# Minibinder substitutions against an Actinomycetes sensor histidine kinase

The target was a sensor histidine kinase from Actinomycetes, possibly a single domain of it.

Target sequence: ELDHAAAEAGRLIDDLREVAWRIYPSVLDEQGLAAALRGLSAHTVVPLQLDIDLDHEPPPEVAAATYFVVAESVTNAAKHSGAEQVSITVRTTPGTITATVHDNGRGGADPGGAGLTGLRWRVAALDGTLDVHSPTGGPTVLTAELPCAS

Starting binder: SAERARRIAEEQMRALRRIFDRASEYYNPKEPEEKRLYDEITAMFAQPNLSAMQRMELVFKLMAYVTVVFANQ

Structure prediction before any mutation:
Amino acid sequence: ELDHAAAEAGRLIDDLREVAWRIYPSVLDEQGLAAALRGLSAHTVVPLQLDIDLDHEPPPEVAAATYFVVAESVTNAAKHSGAEQVSITVRTTPGTITATVHDNGRGGADPGGAGLTGLRWRVAALDGTLDVHSPTGGPTVLTAELPCAS
Amino acid sequence: SAERARRIAEEQMRALRRIFDRASEYYNPKEPEEKRLYDEITAMFAQPNLSAMQRMELVFKLMAYVTVVFANQ
Repeated sequence: ELDHAAAEAGRLIDDLREVAWRIYPSVLDEQGLAAALRGLSAHTVVPLQLDIDLDHEPPPEVAAATYFVVAESVTNAAKHSGAEQVSITVRTTPGTITATVHDNGRGGADPGGAGLTGLRWRVAALDGTLDVHSPTGGPTVLTAELPCAS
Repeated sequence: SAERARRIAEEQMRALRRIFDRASEYYNPKEPEEKRLYDEITAMFAQPNLSAMQRMELVFKLMAYVTVVFANQ
């Protein structure tokens, strides 16, 4: 009963995540990366603090990867961490865009888990790096760096 | 093309409606937070031609709805 309800909720959240993945290219085309990221805060059950400082709109593939990393990290924090707040920083510097997602939850994320493996492959495909620090007891800090011509 | 983009949007909206219907099997209208989200989502489904940003907004409202509905079980 409770196990069935939890499994059903997880399945529906995964289905929503799949639809979101199919919509995001159009969001980025219409609004750009900063607006897409700000849109996340309106709908999460965990309060988000966003600090976005982009000198320019990144190339579409970089923007998509950045958005995906942030959105997936927020979903994981809401679903798994017990976090009361998630802090997100996305900044450009010469040649690089850096996204950092910090949640104040319980930590212990499996660095070899399927969710993080997908993020790593997407980031690596663009010659980026993904660093995850998630000790037991928290916090979880995920940092993605992607090359981005300025 | 404009026609392909519209068809894709309609497919996305149908998928979101199916999820809403599934989650709503557990919906309790006596819970104020569930009712607020239910009403907001229903109003969005009634709007024609949601933009991509509006469809994404609907996704996140549905995530909140699923979370609240199943947390109250």

All structures and effects of substitutions described here were computed predictions, not measurements.

1. Glu11Arg+Glu57Asp+Met63Leu left predicted binding essentially unchanged, so the starting binder remained the template, the best design so far on which each mutant was built. Leu63 kept methionine's packing against target Ile13 and Leu16 while exchanging target Arg17 for Thr75. Asp57 still lay against target His43, and position 11 had no stable contact with either side chain.

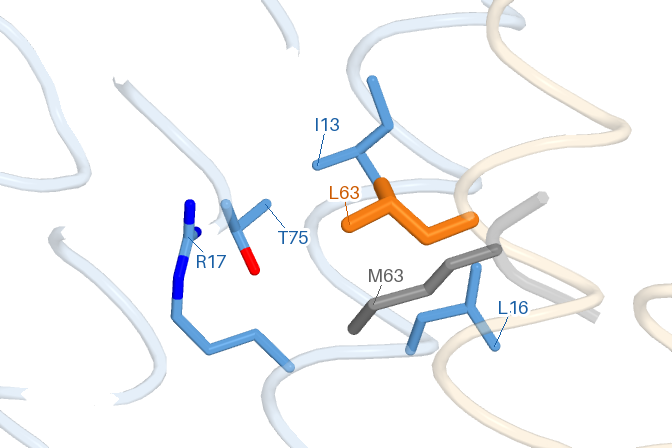
Met63Leu near target Ile13, Leu16, Arg17 and Thr75, with the old side chain gray, the new one orange and target residues blue. Here and below, any dashes link polar atoms that lie close in one sampled model; only those that persist from model to model count as bonds in the text.

2. Met56Val+Met63Lys+Thr67Gln improved the modelled interface and became the template. In helix 3, Lys63 packed against target Ile13, Leu16 and Thr75, as leucine had, but added a salt bridge to target Glu72. Val56 retained only target Tyr24 from methionine's broad contact, and Gln67 grazed target Ile13 and Lys79. Lysine's pairing of a hydrocarbon stem with a charged tip may have helped, although no substitution was tested alone.

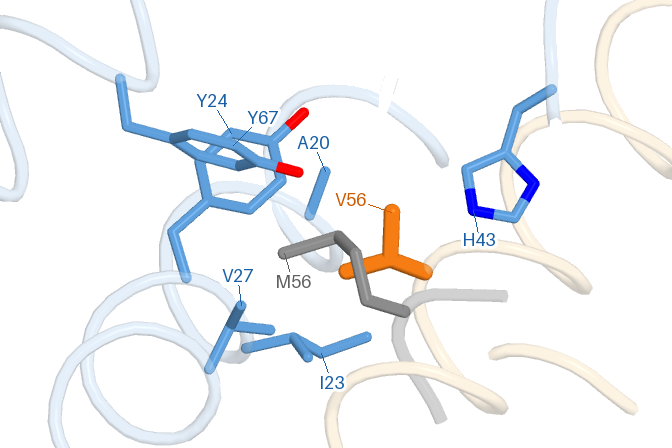
Met56Val near target Ala20, Ile23, Tyr24 and Val27.

3. With Ala15Glu+Phe60Tyr, predicted affinity decreased. Glu15 gained packing on target Val19 and a salt bridge to target Arg22, while Tyr60 kept target His43 but lost Leu40. The added hydroxyl may have suited that partly nonpolar site poorly, though the two effects could not be separated.

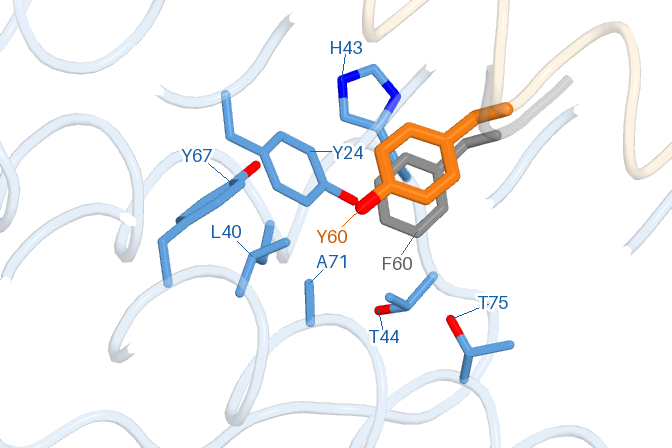
Phe60Tyr near target Leu40 and His43.

4. Val56Met+Gln67Glu+Val68Thr was predicted to impair binding. Met56 spread across target Ala20, Ile23, Tyr24, Val27 and Phe68, Glu67 formed a salt bridge with target Lys79, and position 68 stayed off the interface. Binder Lys63, however, lost its packing on target Leu16, which may have outweighed these gains.

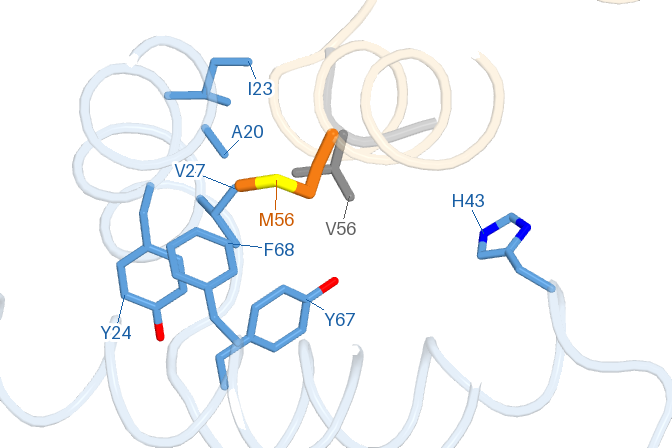
Val56Met near target Ala20, Ile23, Tyr24, Val27 and Phe68.

5. Ile8Glu made no appreciable difference to predicted affinity and was not kept. Neither side chain at this helix 1 position touched the target consistently, which probably explains why a new charge mattered so little.

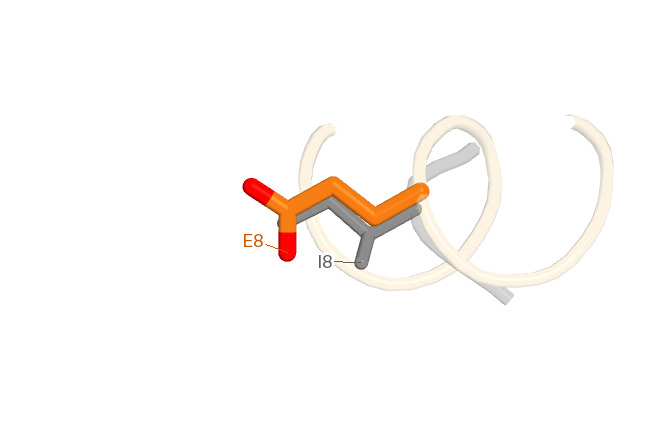
Ile8Glu, with no target residue close enough to be drawn.

6. Ala52Leu strengthened predicted binding and became the template. Alanine had packed on target Ser26 and Val27, with a backbone hydrogen bond to target Glu30; leucine packed against all three, plausibly covering this patch more fully. Binder Val56 shifted from target Tyr24 to His43. The gain came even though binder Gln12 lost its hydrogen bond to the backbone of target Arg22 and binder Arg55 left target Ile23.

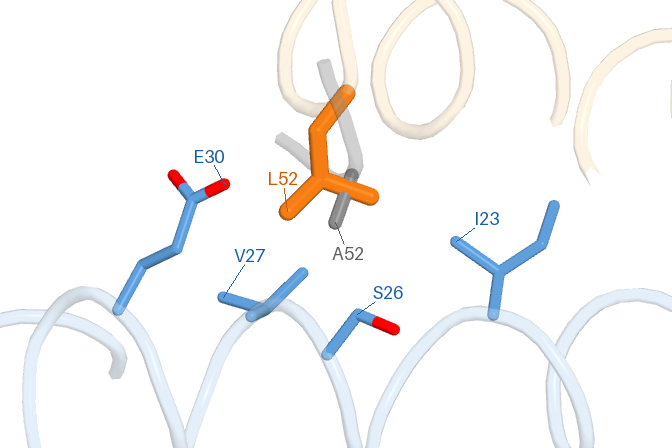
Ala52Leu near target Ser26, Val27 and Glu30.

7. Leu62Ile was neutral for the modelled interface, and the template stayed as it was. Both isomers packed on target Leu16, suggesting that either branching pattern fitted there. Binder Ile19 picked up target Leu12 without evident benefit.

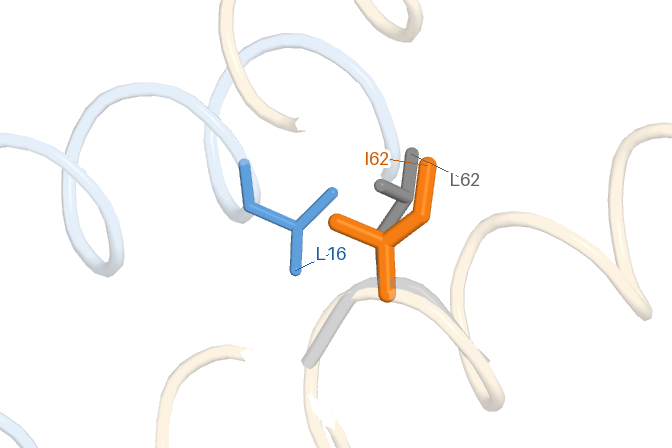
Leu62Ile beside target Leu16.

8. Leu16Tyr+Ala23Glu+Glu33Gly made predicted binding much weaker. The mutant could not be placed reliably on the target, so its contacts were unknown. In the template, binder Leu16 had packed on target Val19, while Ala23 and Glu33 only brushed target Leu12 and Lys79, respectively. A bulky ring, a charge near leucine or a helix-loosening glycine could each have contributed.

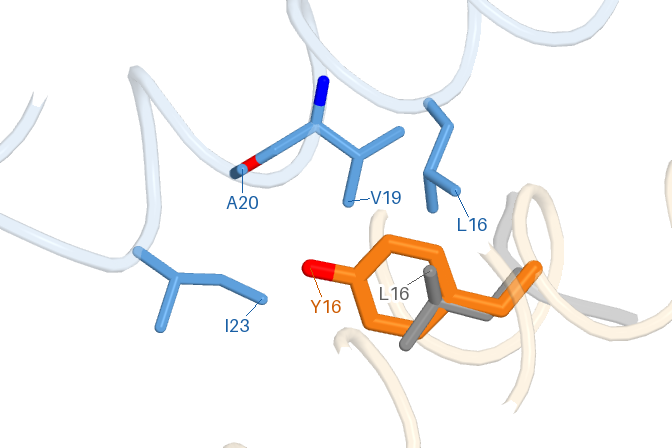
Leu16Tyr near target Leu16, Val19, Ala20 and Ile23, with the mutant laid onto the template's pose.

9. Glu57Leu sharply decreased predicted affinity. Glutamate had only skimmed target His43, whereas leucine packed against it, and binder Phe60 gained target Leu40. These contacts did not explain the loss. Since aspartate had been tolerated in mutant 1, this helix 3 position may prefer an acidic side chain.

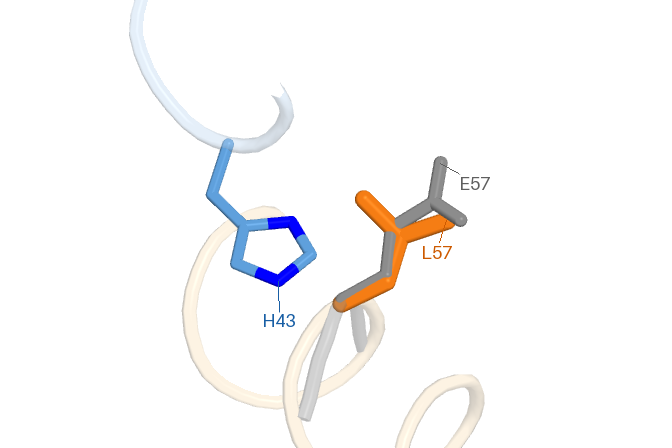
Glu57Leu beside target His43.

10. The modelled interface deteriorated severely with Gln12Tyr+Arg22Val+Val56Leu, which had no dependable binding pose. In the template, binder Arg22 had formed salt bridges with target Glu8 and Asp15 and packed on target Leu12. Valine cannot make such bridges, a likely cost, but the mutant also altered the side chains that had met target Ile23 (Gln12) and His43 (Val56).

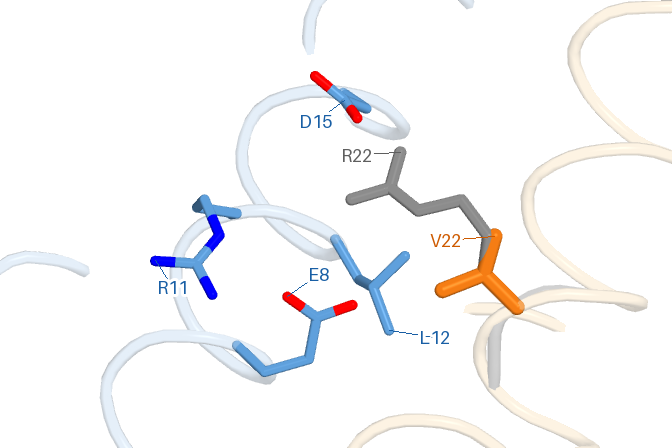
Arg22Val near target Glu8, Arg11, Leu12 and Asp15, with the mutant laid onto the template's pose.

11. Arg36Ala+Leu52Ala+Val56Met was predicted to impair binding greatly. Ala52 kept target Ser26 and Val27 but lost Glu30, and Met56 left target His43 for Ala20, Ile23 and Tyr24. Position 36 remained away from the interface. As in mutant 4, methionine at 56 coincided with binder Lys63 losing target Leu16. Undoing the beneficial substitution of mutant 6 probably added to the loss.

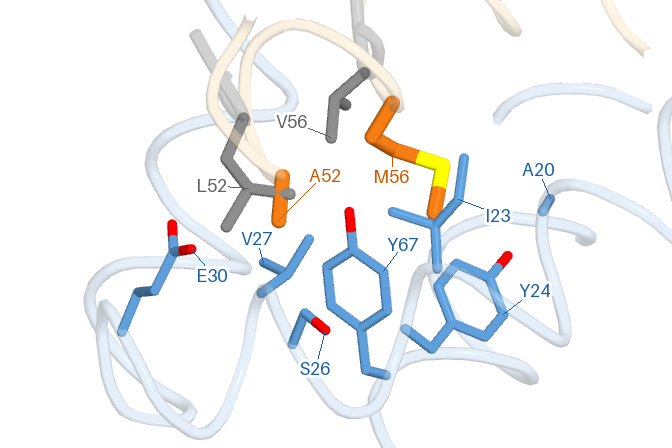
Leu52Ala and Val56Met near target Ala20, Ile23, Tyr24, Ser26, Val27 and Glu30.

12. Predicted binding was far weaker for Val59Trp+Gln67Glu. Where valine had made only glancing contacts, Trp59 packed on target Leu16, Val19, Ala20 and Phe68 and hydrogen-bonded to the backbone of that leucine. Glu67 again paired with target Lys79. Meanwhile binder Met53 lost target Val27 and binder Lys63 lost target Thr75, so the large indole may have displaced helix 3.

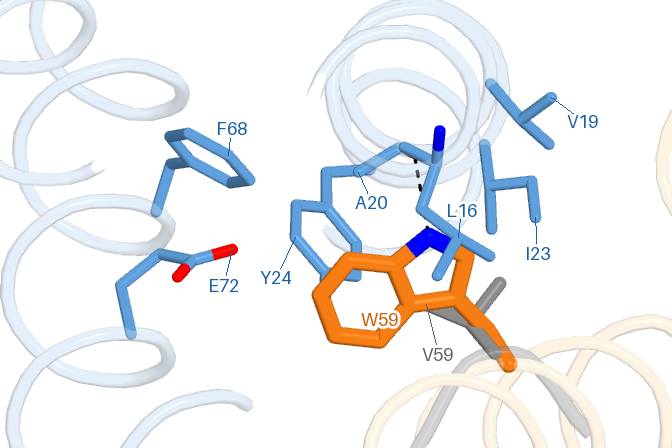
Val59Trp near target Leu16, Val19, Ala20 and Phe68.

13. Ile19Val+Phe70Leu+Gln73Met decreased predicted affinity. Phe70 had covered target Ala5, Glu8, Ala9 and Leu12, whereas Leu70 reached only target Ala9 and Ile13. The terminal Met73 packed on target Ala5 and Ala9, and Val19 kept isoleucine's contacts with target Asp15 and Leu16. Losing the broad aromatic face was a plausible cause, though it was not isolated.

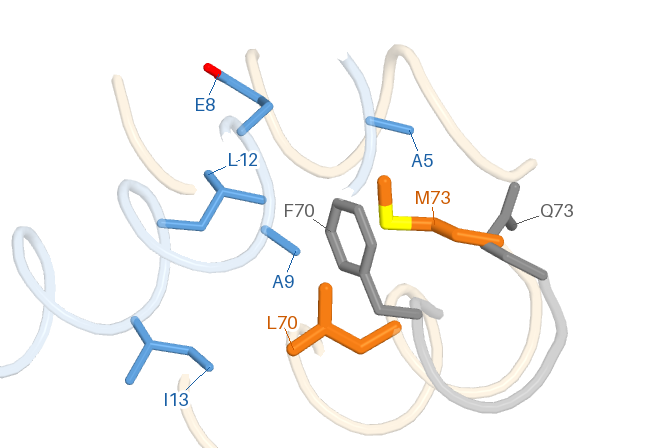
Phe70Leu and Gln73Met near target Ala5, Glu8, Ala9, Leu12 and Ile13.

14. Leu52Met alone caused a large deterioration of the modelled interface. Methionine abandoned target Ser26, Val27 and Glu30 for Phe68, while binder Met53 lost target Val27 and binder Val56 lost target His43. The longer, unbranched chain apparently seated the start of helix 3 differently, so hydrophobicity alone seemed insufficient here.

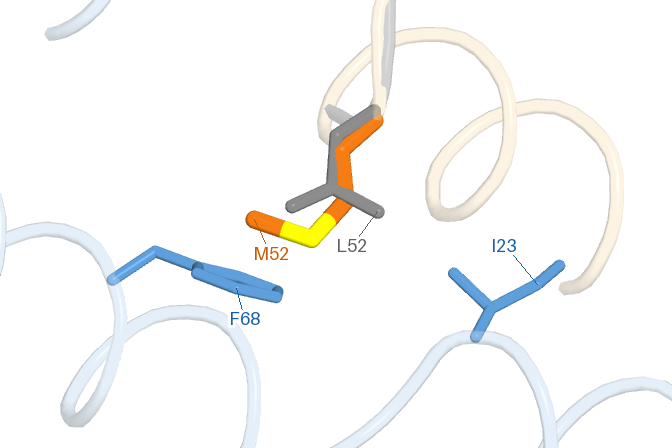
Leu52Met near target Ile23 and Phe68, with the old binder laid onto the new pose.

15. Arg22Ser+Leu52Met+Phe70Val weakened predicted binding drastically, leaving the pose uncertain. It removed the arginine that bridged target Glu8 and Asp15, the leucine on target Ser26, Val27 and Glu30, and the ring on target Ala5, Glu8, Ala9 and Leu12. Leu52Met had been very costly alone, so the share of the other two was unclear.

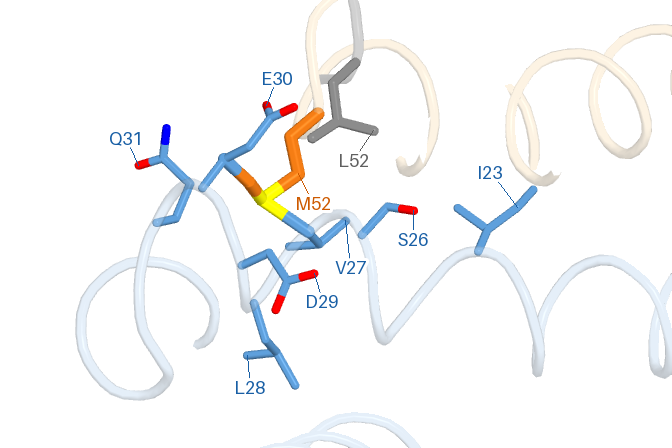
Leu52Met near target Ser26, Val27 and Glu30.

16. Predicted affinity fell steeply with Leu16Val+Arg22Lys+Glu33Pro. Lys22 still packed on target Leu12 and stayed near the like-charged target Arg11, but lost both salt bridges, suggesting that arginine's broad guanidinium group mattered beyond its charge. The shorter Val16 scarcely reached target Val19, and Pro33, which had no stable contact, may have strained helix 2.

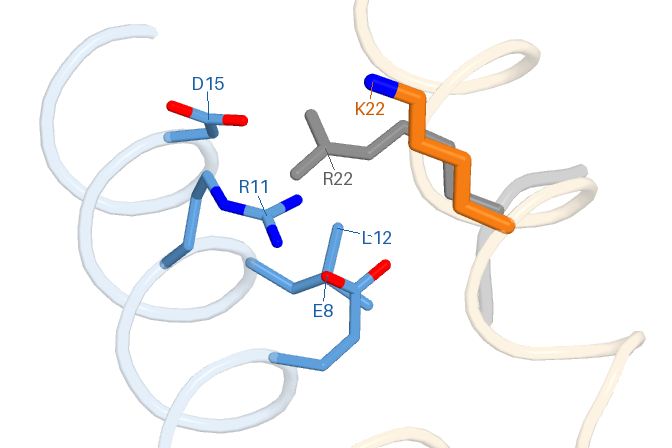
Arg22Lys near target Glu8, Arg11, Leu12 and Asp15.

17. Phe60Leu+Leu62Met was predicted to impair binding substantially. Leu60 still packed on target His43 and Met62 on target Leu16, but binder Val56 moved from target His43 to Tyr24, and binder Lys63 lost target Leu16. Altered side-chain shapes may thus have disturbed neighbouring contacts along helix 3.

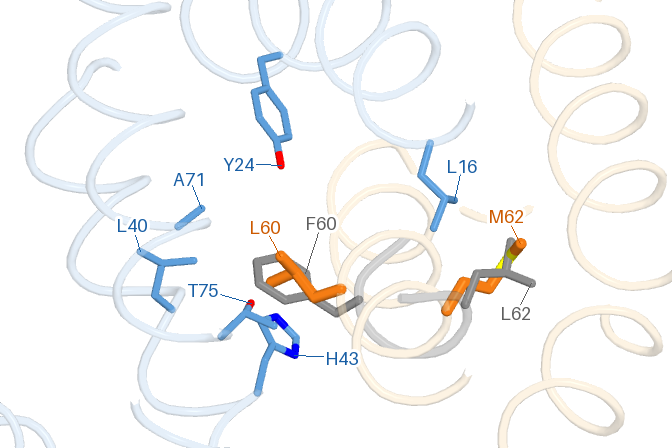
Phe60Leu and Leu62Met near target Leu16, Leu40 and His43.

18. The modelled interface improved with Lys30Asn+Val66Glu, which became the template. Loop position 30 had no stable target contact before or after. Val66 had packed on target Leu12 and Ile13, whereas Glu66 only grazed these and target Ala9. Binder Phe60 gained target Leu40, but the contacts offered no clear explanation, and neither substitution could be credited alone.

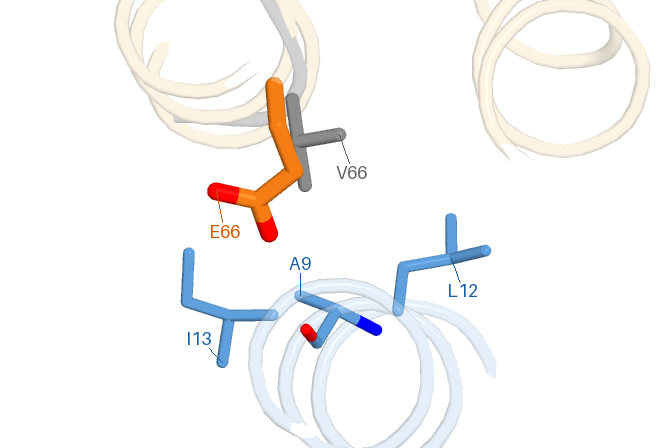
Val66Glu near target Ala9, Leu12 and Ile13.

19. Leu52Val+Glu57Gln+Glu66Pro gave weaker predicted binding. Val52 kept leucine's three target partners, and Gln57 remained loosely against target His43, though without the charge. Pro66 had no stable contact, and binder Tyr26 lost its packing on target Ala5 and Glu8. Proline lacks a backbone amide hydrogen and may have distorted helix 3, but its effect was not isolated.

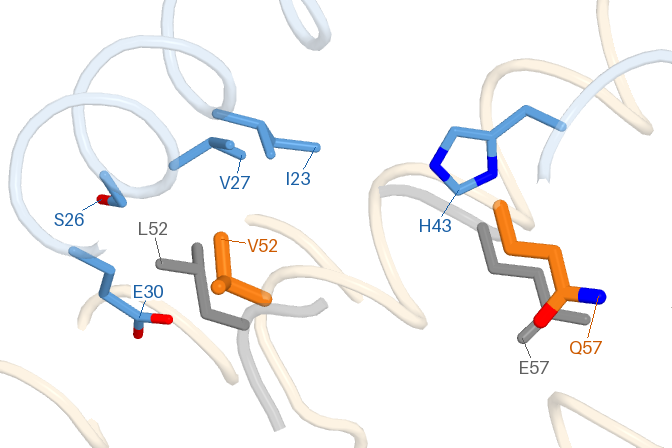
Leu52Val and Glu57Gln near target Ser26, Val27, Glu30 and His43.

The best design was mutant 18, carrying Lys30Asn+Ala52Leu+Met56Val+Met63Lys+Val66Glu+Thr67Gln relative to the start. Its interface was modelled with confidence, and its predicted binding was far stronger than the starting binder's.

Final binder: SAERARRIAEEQMRALRRIFDRASEYYNPNEPEEKRLYDEITAMFAQPNLSLMQRVELVFKLKAYEQVVFANQ

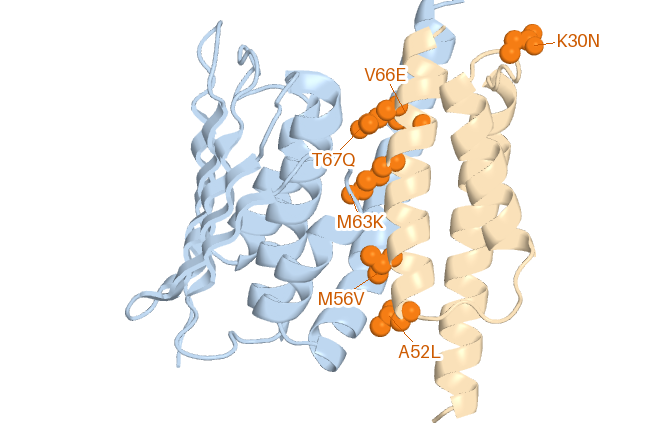
The final complex, with the target pale blue, the binder pale orange and side chains that differ from the start as orange spheres.

The predictions favored a binder that met the target's helices with closely fitted nonpolar side chains and a few well-placed charges. On helix 1, Leu16 and Ile19 covered target Val19 and Leu16, respectively, Gln12 lay on target Ile23, and Tyr26 hydrogen-bonded to target His4. Arginine was favored at 22, where it bridged target Glu8 and Asp15.

On helix 3, the clearest preferences were leucine at 52, against target Ser26, Val27 and Glu30, and an acidic residue over leucine at 57. Evidence from combined substitutions favored small side chains at 56 and 59, phenylalanine at 60 for target Leu40 and His43, lysine at 63 for target Leu16 and Glu72, and phenylalanine at 70 for the patch from target Ala5 to Leu12. Position 62 accepted leucine or isoleucine.

The predictions argued most directly against methionine at 52 and leucine at 57 and, less conclusively, against methionine at 56, tryptophan at 59, glutamate at 67, proline within helices and replacing binder Arg22. Extra packing or a new salt bridge often failed to improve predicted binding, particularly when existing contacts were lost elsewhere.